# Mutating a minibinder against a plasmid mobilization protein

Target, an Actinomycetes plasmid mobilization protein (possibly a single domain): MSVRLGDDEIAELRSAAELAGLRLSGYIAEAALAAARNTRPPMHDPLRDCLMEVLSAETQLRRVGGNLNQAVAALHATGTAPAWLEHALGATMRVVARVDETIDALGRHIDRADRRRQRDRRPPST

Starting minibinder, 87 residues: MDVEEVIEEFRRLEKQGEIDDDEAEAFESMPATQKAKRKVRKLKRKKRSISKIIDKILDRVEDRLENIFDLLFEILKILLEQLRRRQ

Here is the predicted structure of the unmutated complex.
């Protein structure tokens, strides 16, 4: 059996599988069966959603890193900045800004979770 | 040349109007990348004992940002050498 998915959809599923501790195919099977059975999917909370955003940003860091590596190679080979260098640098700046924002958001979500744990903490009554 | 020497030379050239848009973009991208890397490192220290999954993810993000910084530094070095040859 095969399913046709776009690159962004595959990346999202890979991130979800990683957070669930499953291989991609295992996550897809469990999520599809949960949907068919009208049961809850694996792990869903606001911190997980934020970690999905961080993993998405990491994927984009990998892609822009590859583009910059090609730019370094082109500069070494020709001594001339490739025509696409400005585009690659602009994409890099945007992805770095996105990472900066998502790390701030992750920090806020972790801080909120810590405050809830401290508020809910009490000595055992038994 | 080390990172500080490259940065100082580019600041001098920028003030003189000697750098183009590609060179300026690379120069601006370096401190932004380093700032993001420092934020990741700070969060790692804060959350080190809470979750192995979060630590693993943050380790990867830090490694990616370090790699990007190193590549931007290489680009700036090459562009600086080319600027010096124009004189």
């Amino acid at each position: 059996m095969s399913v046709r998915l776009g690159d962004d959809e595959i990346a999202e599923l890979r991130s979800a599988a990683e957070l669930a501790g499953l291989r991609l195919s295992g996550y897809i099977a469990e999520a599809a069966l949960a949907a068919a059975r009208n049961t809850r999917p694996p792990m869903h909370d606001p911190l997980r959603d934020c970690l999905m955003e961080v993993l998405s940003a990491e994927t984009q860091l990998r892609r822009v890193g590859g583009n910059l590596n090609q730019a370094v190679a082109a500069l070494h080979a020709t001594g001339t900045a490739p025509a696409w260098l400005e585009h690659a640098l602009g994409a890099t700046m945007r992805v770095v800004a996105r990472v900066d924002e998502t790390i701030d958001a992750l920090g806020r979500h972790i801080d909120r979770a810590d405050r809830r744990r401290q508020r809910d903490r009490r000595p055992p009554s038994t | 040349m080390d990172v500080e020497e490259v940065i100082e030379e580019f600041r001098r050239l920028e003030k003189q109007g000697e750098i183009d848009d590609d060179e300026a973009e690379a120069f601006e991208s370096m401190p932004a990348t380093q700032k993001a890397k420092r934020k990741v490192r700070k969060l790692k220290r804060k959350k080190r004992s809470i979750s192995k999954i979060i630590d693993k993810i943050l380790d990867r993000v830090e490694d990616r940002l370090e790699n990007i910084f190193d590549l931007l530094f290489e680009i700036l070095k090459i562009l600086l050498e080319q600027l010096r040859r124009r004189q």

The site is mostly helical, with hydrophobic target residues such as Leu61, Leu68 and Ile103 alongside charged ones such as Glu58, Arg62 and Asp100. The binder meets it with helices 2 and 3.

All structures and outcomes here come from computer prediction, not from experiment. Each mutant is compared with the parent sequence, the best design so far, and its mutations carry forward only where stated.

## 1. I53V

Binder Ile53, in helix 3, grazes target Leu19, so what does shortening it do?

Predicted binding is essentially unchanged. Valine keeps the same faint contact, suggesting that the extra carbon contributes little.

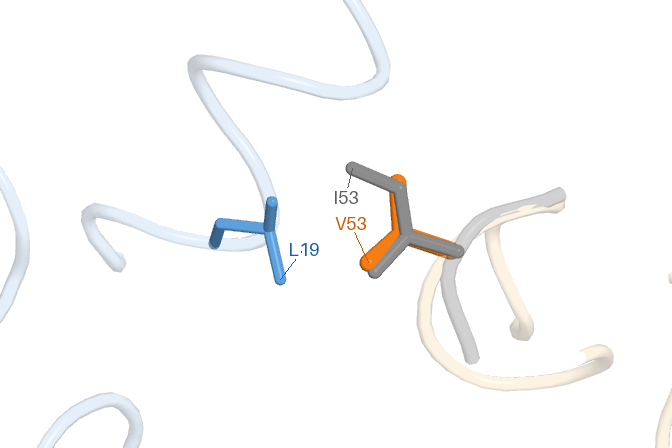
I53V beside target Leu19, with the old side chain gray, the new one orange and the target blue. The close-ups each come from a single predicted structure, whose polar contacts are dashed; the text counts only contacts that most of the models share.

## 2. E28D and L43I

In helix 2, binder Glu28 brushes target Met93, while binder Leu43 rests against target Leu106, Gly107 and Ile110. How do two conservative mutations fare?

The calculation has no real preference. Asp28 still brushes Met93, and Ile43 settles against target Ile103 and Gly107, apparently trading one hydrophobic fit for another.

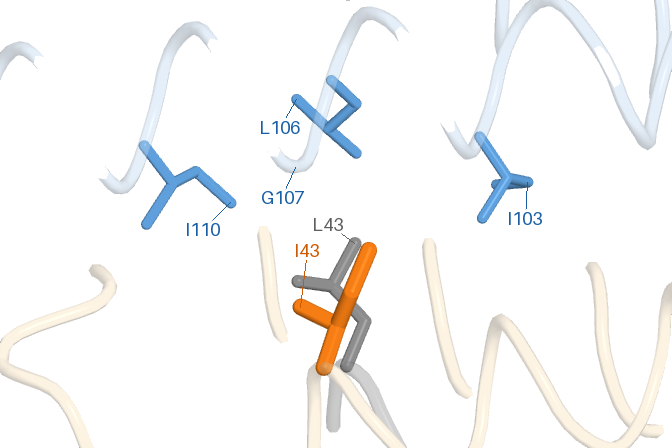
L43I with target Ile103, Leu106, Gly107 and Ile110.

## 3. L58N and R64F

In helix 3, binder Leu58 lightly touches target Ile103 and Leu106. Binder Arg64 forms a salt bridge with target Glu58 and lies against Leu61 and Arg62. What if the first turns polar and the second aromatic?

The mutant is strongly disfavored by the calculation, and no reliable binding arrangement emerges. Losing the salt bridge or weakening hydrophobic packing could each be responsible.

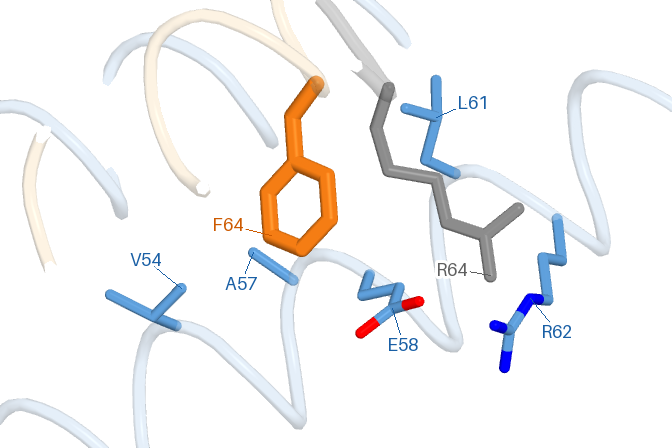
R64F with target Glu58, Leu61 and Arg62.

## 4. E28D and L71V

Binder Glu28 skims target Met93, and binder Leu71, in helix 3, covers target Gly65, Leu68 and Asn69. What comes of shortening both?

Predicted binding stays level. Asp28 remains near Met93, while Val71 loses only Gly65. Binder Ile68 gains contact with target Val64, which may compensate.

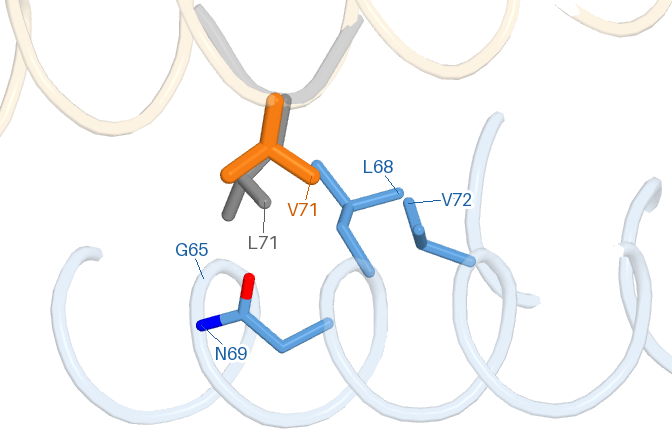
L71V with target Gly65, Leu68, Asn69 and Val72.

## 5. I50V

Binder Ile50, at the end of helix 2, just reaches target Asp114 and Arg117. How does a smaller hydrophobic residue compare?

The calculation rates the two about equally. Val50 has no persistent target contact, so those glancing contacts seem dispensable. Elsewhere, binder Asp22 gains a hydrogen bond to the backbone of target Glu86.

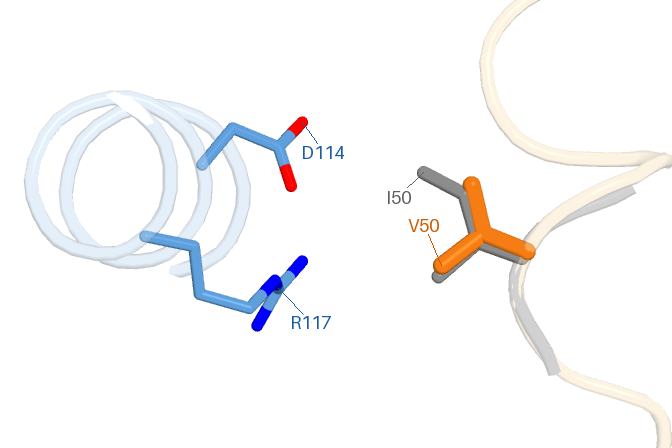
I50V with target Asp114 and Arg117.

## 6. K39M

Binder Lys39, in helix 2, forms salt bridges with target Asp100 and Asp104. What happens with an uncharged side chain of similar size?

The mutation is predicted to impair binding greatly. Met39 lies against target Ile103, but both salt bridges vanish, and helix 2 loses some packing at target Glu86 and Leu89. New polar contacts from binder Ala36 and Lys56 apparently cannot replace a positive charge between two aspartates.

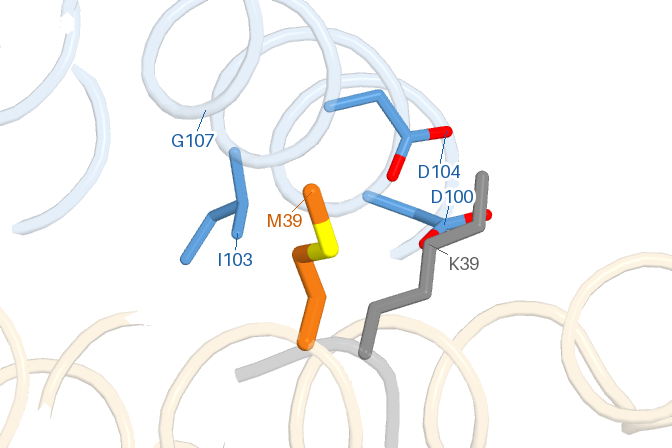
K39M with target Asp100, Ile103, Asp104 and Gly107.

## 7. A32V and K39M

Binder Ala32, in helix 2, sits against target Met93. What if it grows while binder Lys39, the partner of target Asp100 and Asp104, again becomes methionine?

The calculation heavily disfavors the pair and cannot place the binder with confidence. Given mutant 6, the lost charge is probably enough to explain this, and the effect of Val32 remains unknown.

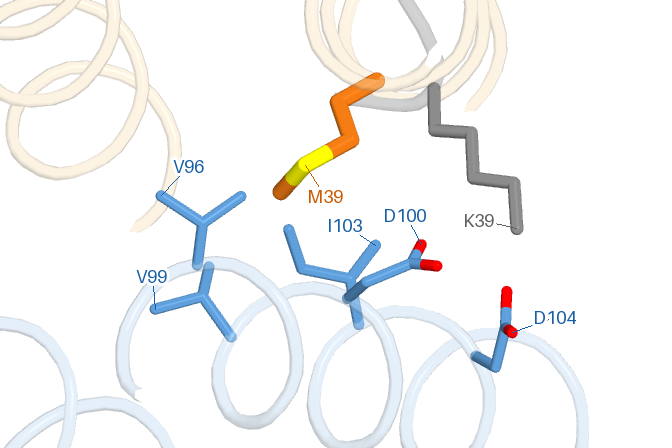
K39M with target Val96, Val99, Asp100, Ile103 and Asp104.

## 8. I78V

Binder Ile78, late in helix 3, leans on target Leu75 and His76. What does trimming it do?

Little changes in predicted binding. Val78 keeps Leu75 and releases His76, which suggests that the histidine contact is expendable.

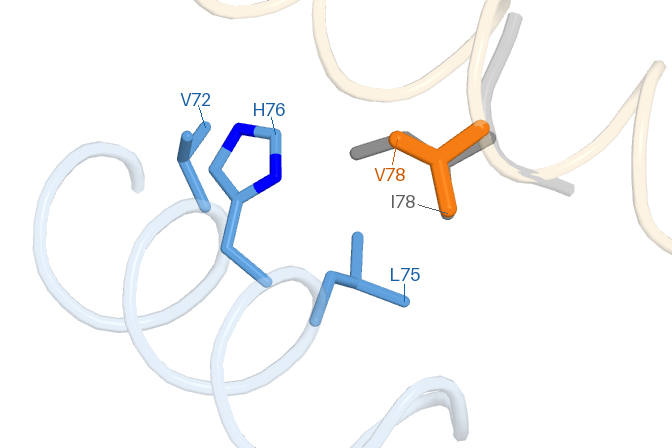
I78V with target Val72, Leu75 and His76.

## 9. I78L

What if binder Ile78, against target Leu75 and His76, keeps its size but changes its branching?

The computed result is again close to a tie. Leu78 retains both contacts, so this position seems to accept several aliphatic shapes.

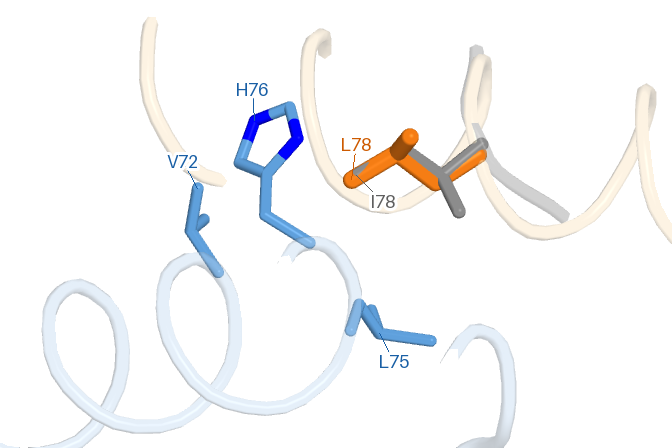
I78L with target Val72, Leu75 and His76.

## 10. K47N

Binder Lys47, in helix 2, makes no lasting contact with the target. How does a shorter, neutral amide fare?

The mutation is predicted to improve binding, and K47N enters the parent sequence. Asn47 rests against target Ile110, perhaps because a compact, uncharged side chain sits more easily beside a hydrophobic one.

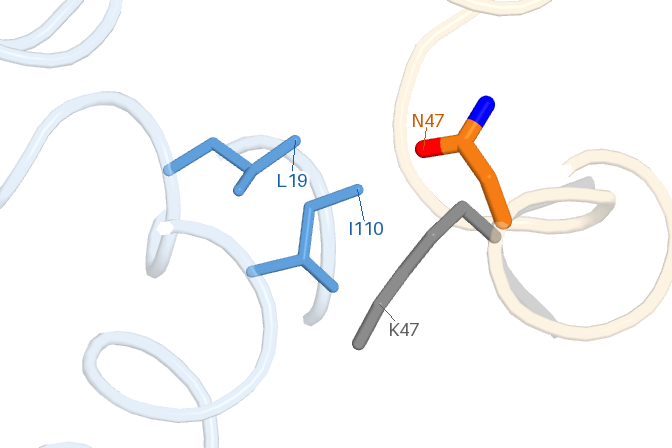
K47N with target Leu19 and Ile110, the old binder overlaid on the new pose.

## 11. S51V and E74V

Binder Ser51, in a loop, grazes target Leu19. Binder Glu74, in helix 3, contacts target Val72 and now hydrogen-bonds to target His76. What does valine at both positions do?

This mutant is sharply disfavored by the calculation, leaving no trustworthy model of the complex. Valine cannot make that hydrogen bond and might also strain the loop, but the two effects cannot be separated.

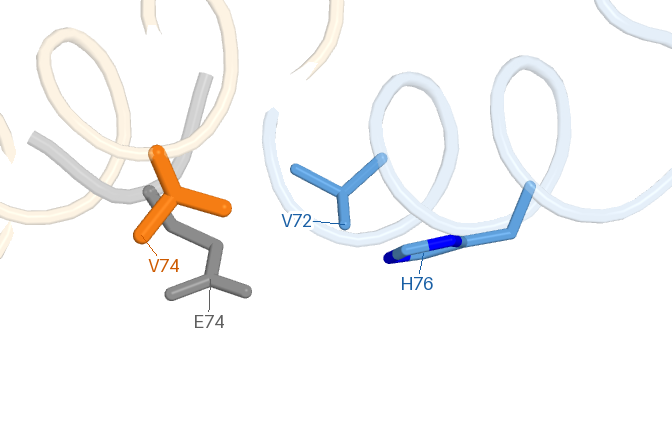
E74V with target Val72 and His76.

## 12. S49L and L65I

Binder Ser49, in helix 2, brushes target Ser15, and binder Leu65, in helix 3, presses on target Leu61. What follows from enlarging one and reshaping the other?

The pair is predicted to impair binding severely, and the binder's placement becomes uncertain. Leucine's bulk or isoleucine's branching near the backbone might disturb packing, though no contacts confirm either idea.

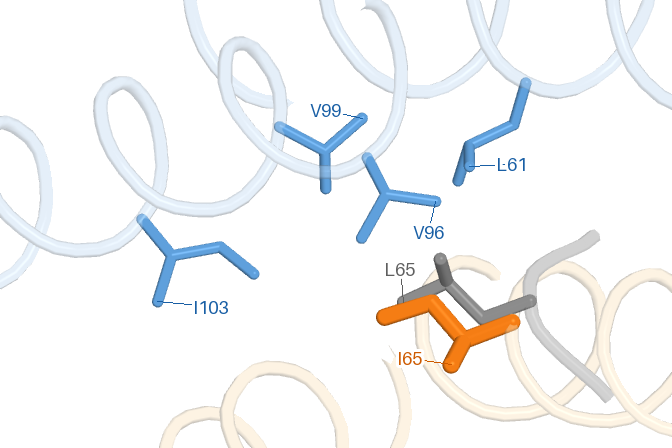
L65I with target Leu61, Val96, Val99 and Ile103.

## 13. E74R

Binder Glu74 meets target Val72 and His76, so what does reversing its charge do?

The calculation strongly disfavors the reversal. The binder docks differently, with Arg74 against target Ile110 and salt-bridged to Asp111 and Asp114. Together with mutant 11, this hints that glutamate helps hold the original arrangement. New salt bridges alone do not make a better design.

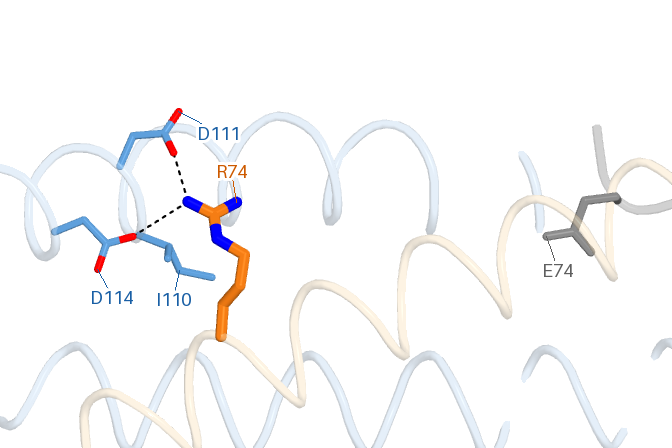
E74R with target Ile110, Asp111 and Asp114, the old binder overlaid on the new pose.

## 14. K52R and I53A

Early in helix 3, binder Lys52 touches target Glu12, while binder Ile53 now has no stable target partner. How do arginine and alanine compare?

Predicted binding is about the same. Neither new residue engages the target consistently, so both positions look peripheral.

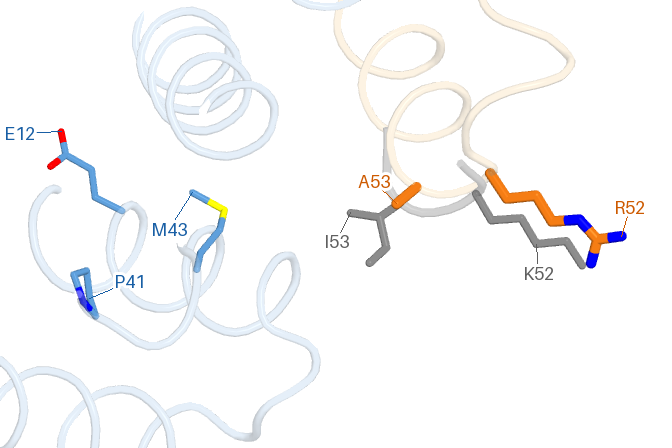
K52R and I53A with target Glu12, Pro41 and Met43.

## 15. I50K

In the current parent sequence, binder Ile50 lies against target Leu19. What happens when it becomes charged?

The mutation is predicted to impair binding greatly. Lys50 only skims target Asp114 and Arg117, and the binder shifts, gaining some helix 3 contacts but losing packing at target Leu51 and Leu55. Since valine is tolerated in mutant 5, hydrophobic character probably matters more than exact size.

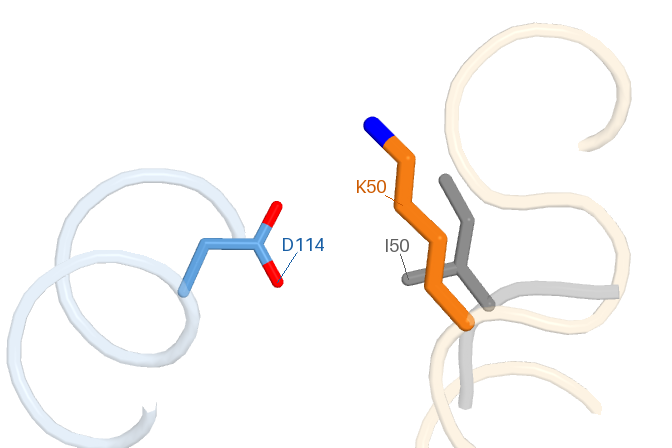
I50K with target Asp114, the old binder overlaid on the new pose.

## 16. A26T and A36T

In helix 2, binder Ala26 sits on target Leu89, and binder Ala36 just reaches target Val96 and Asp100. What does threonine at both positions do?

The mutant is favored by the calculation, and both mutations are kept. Thr36 fits against target Val99 and hydrogen-bonds to Asp100, while Thr26 only grazes Leu89. Binder Ser29 and Lys39 gain contact with target Met93 and Ile103, respectively, and binder Glu74 loses its hydrogen bond. Threonine's methyl and hydroxyl plausibly suit the mixed surface facing position 36, but neither mutation is tested alone.

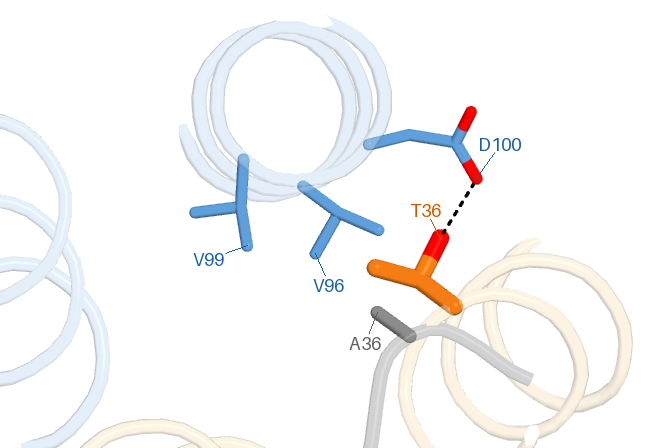
A36T with target Val96, Val99 and Asp100.

## What this target wants from a binder

The best design overall carries A26T, A36T and K47N: MDVEEVIEEFRRLEKQGEIDDDEAETFESMPATQKTKRKVRKLKRKNRSISKIIDKILDRVEDRLENIFDLLFEILKILLEQLRRRQ

It is predicted to bind better than the starting design, with a confidently modelled interface.

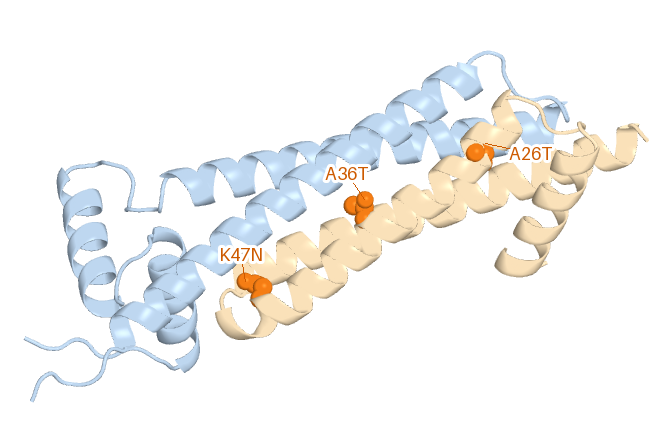
The final complex, with the target pale blue, the binder pale orange and the mutated side chains as orange spheres.

On binder helix 2, the predictions favor a positive charge at position 39, facing target Asp100 and Asp104, and a hydrophobic residue at 50. They also favor asparagine at 47 and the threonines at 26 and 36 taken together.

On helix 3, binder Ile54, Leu65, Ile68, Leu71, Ile75 and Ile78 cover the target's leucine-rich stripe, while binder Arg60 and Arg64 pair with target Glu58. Several of these roles rest on modelled contacts alone. Binder positions 43, 53, 71 and 78 tolerate the aliphatic swaps tried.

The predictions argue against methionine at 39, lysine at 50 and arginine at 74. Mutations at 64 and 65 also call for caution, although that evidence comes only from double mutants.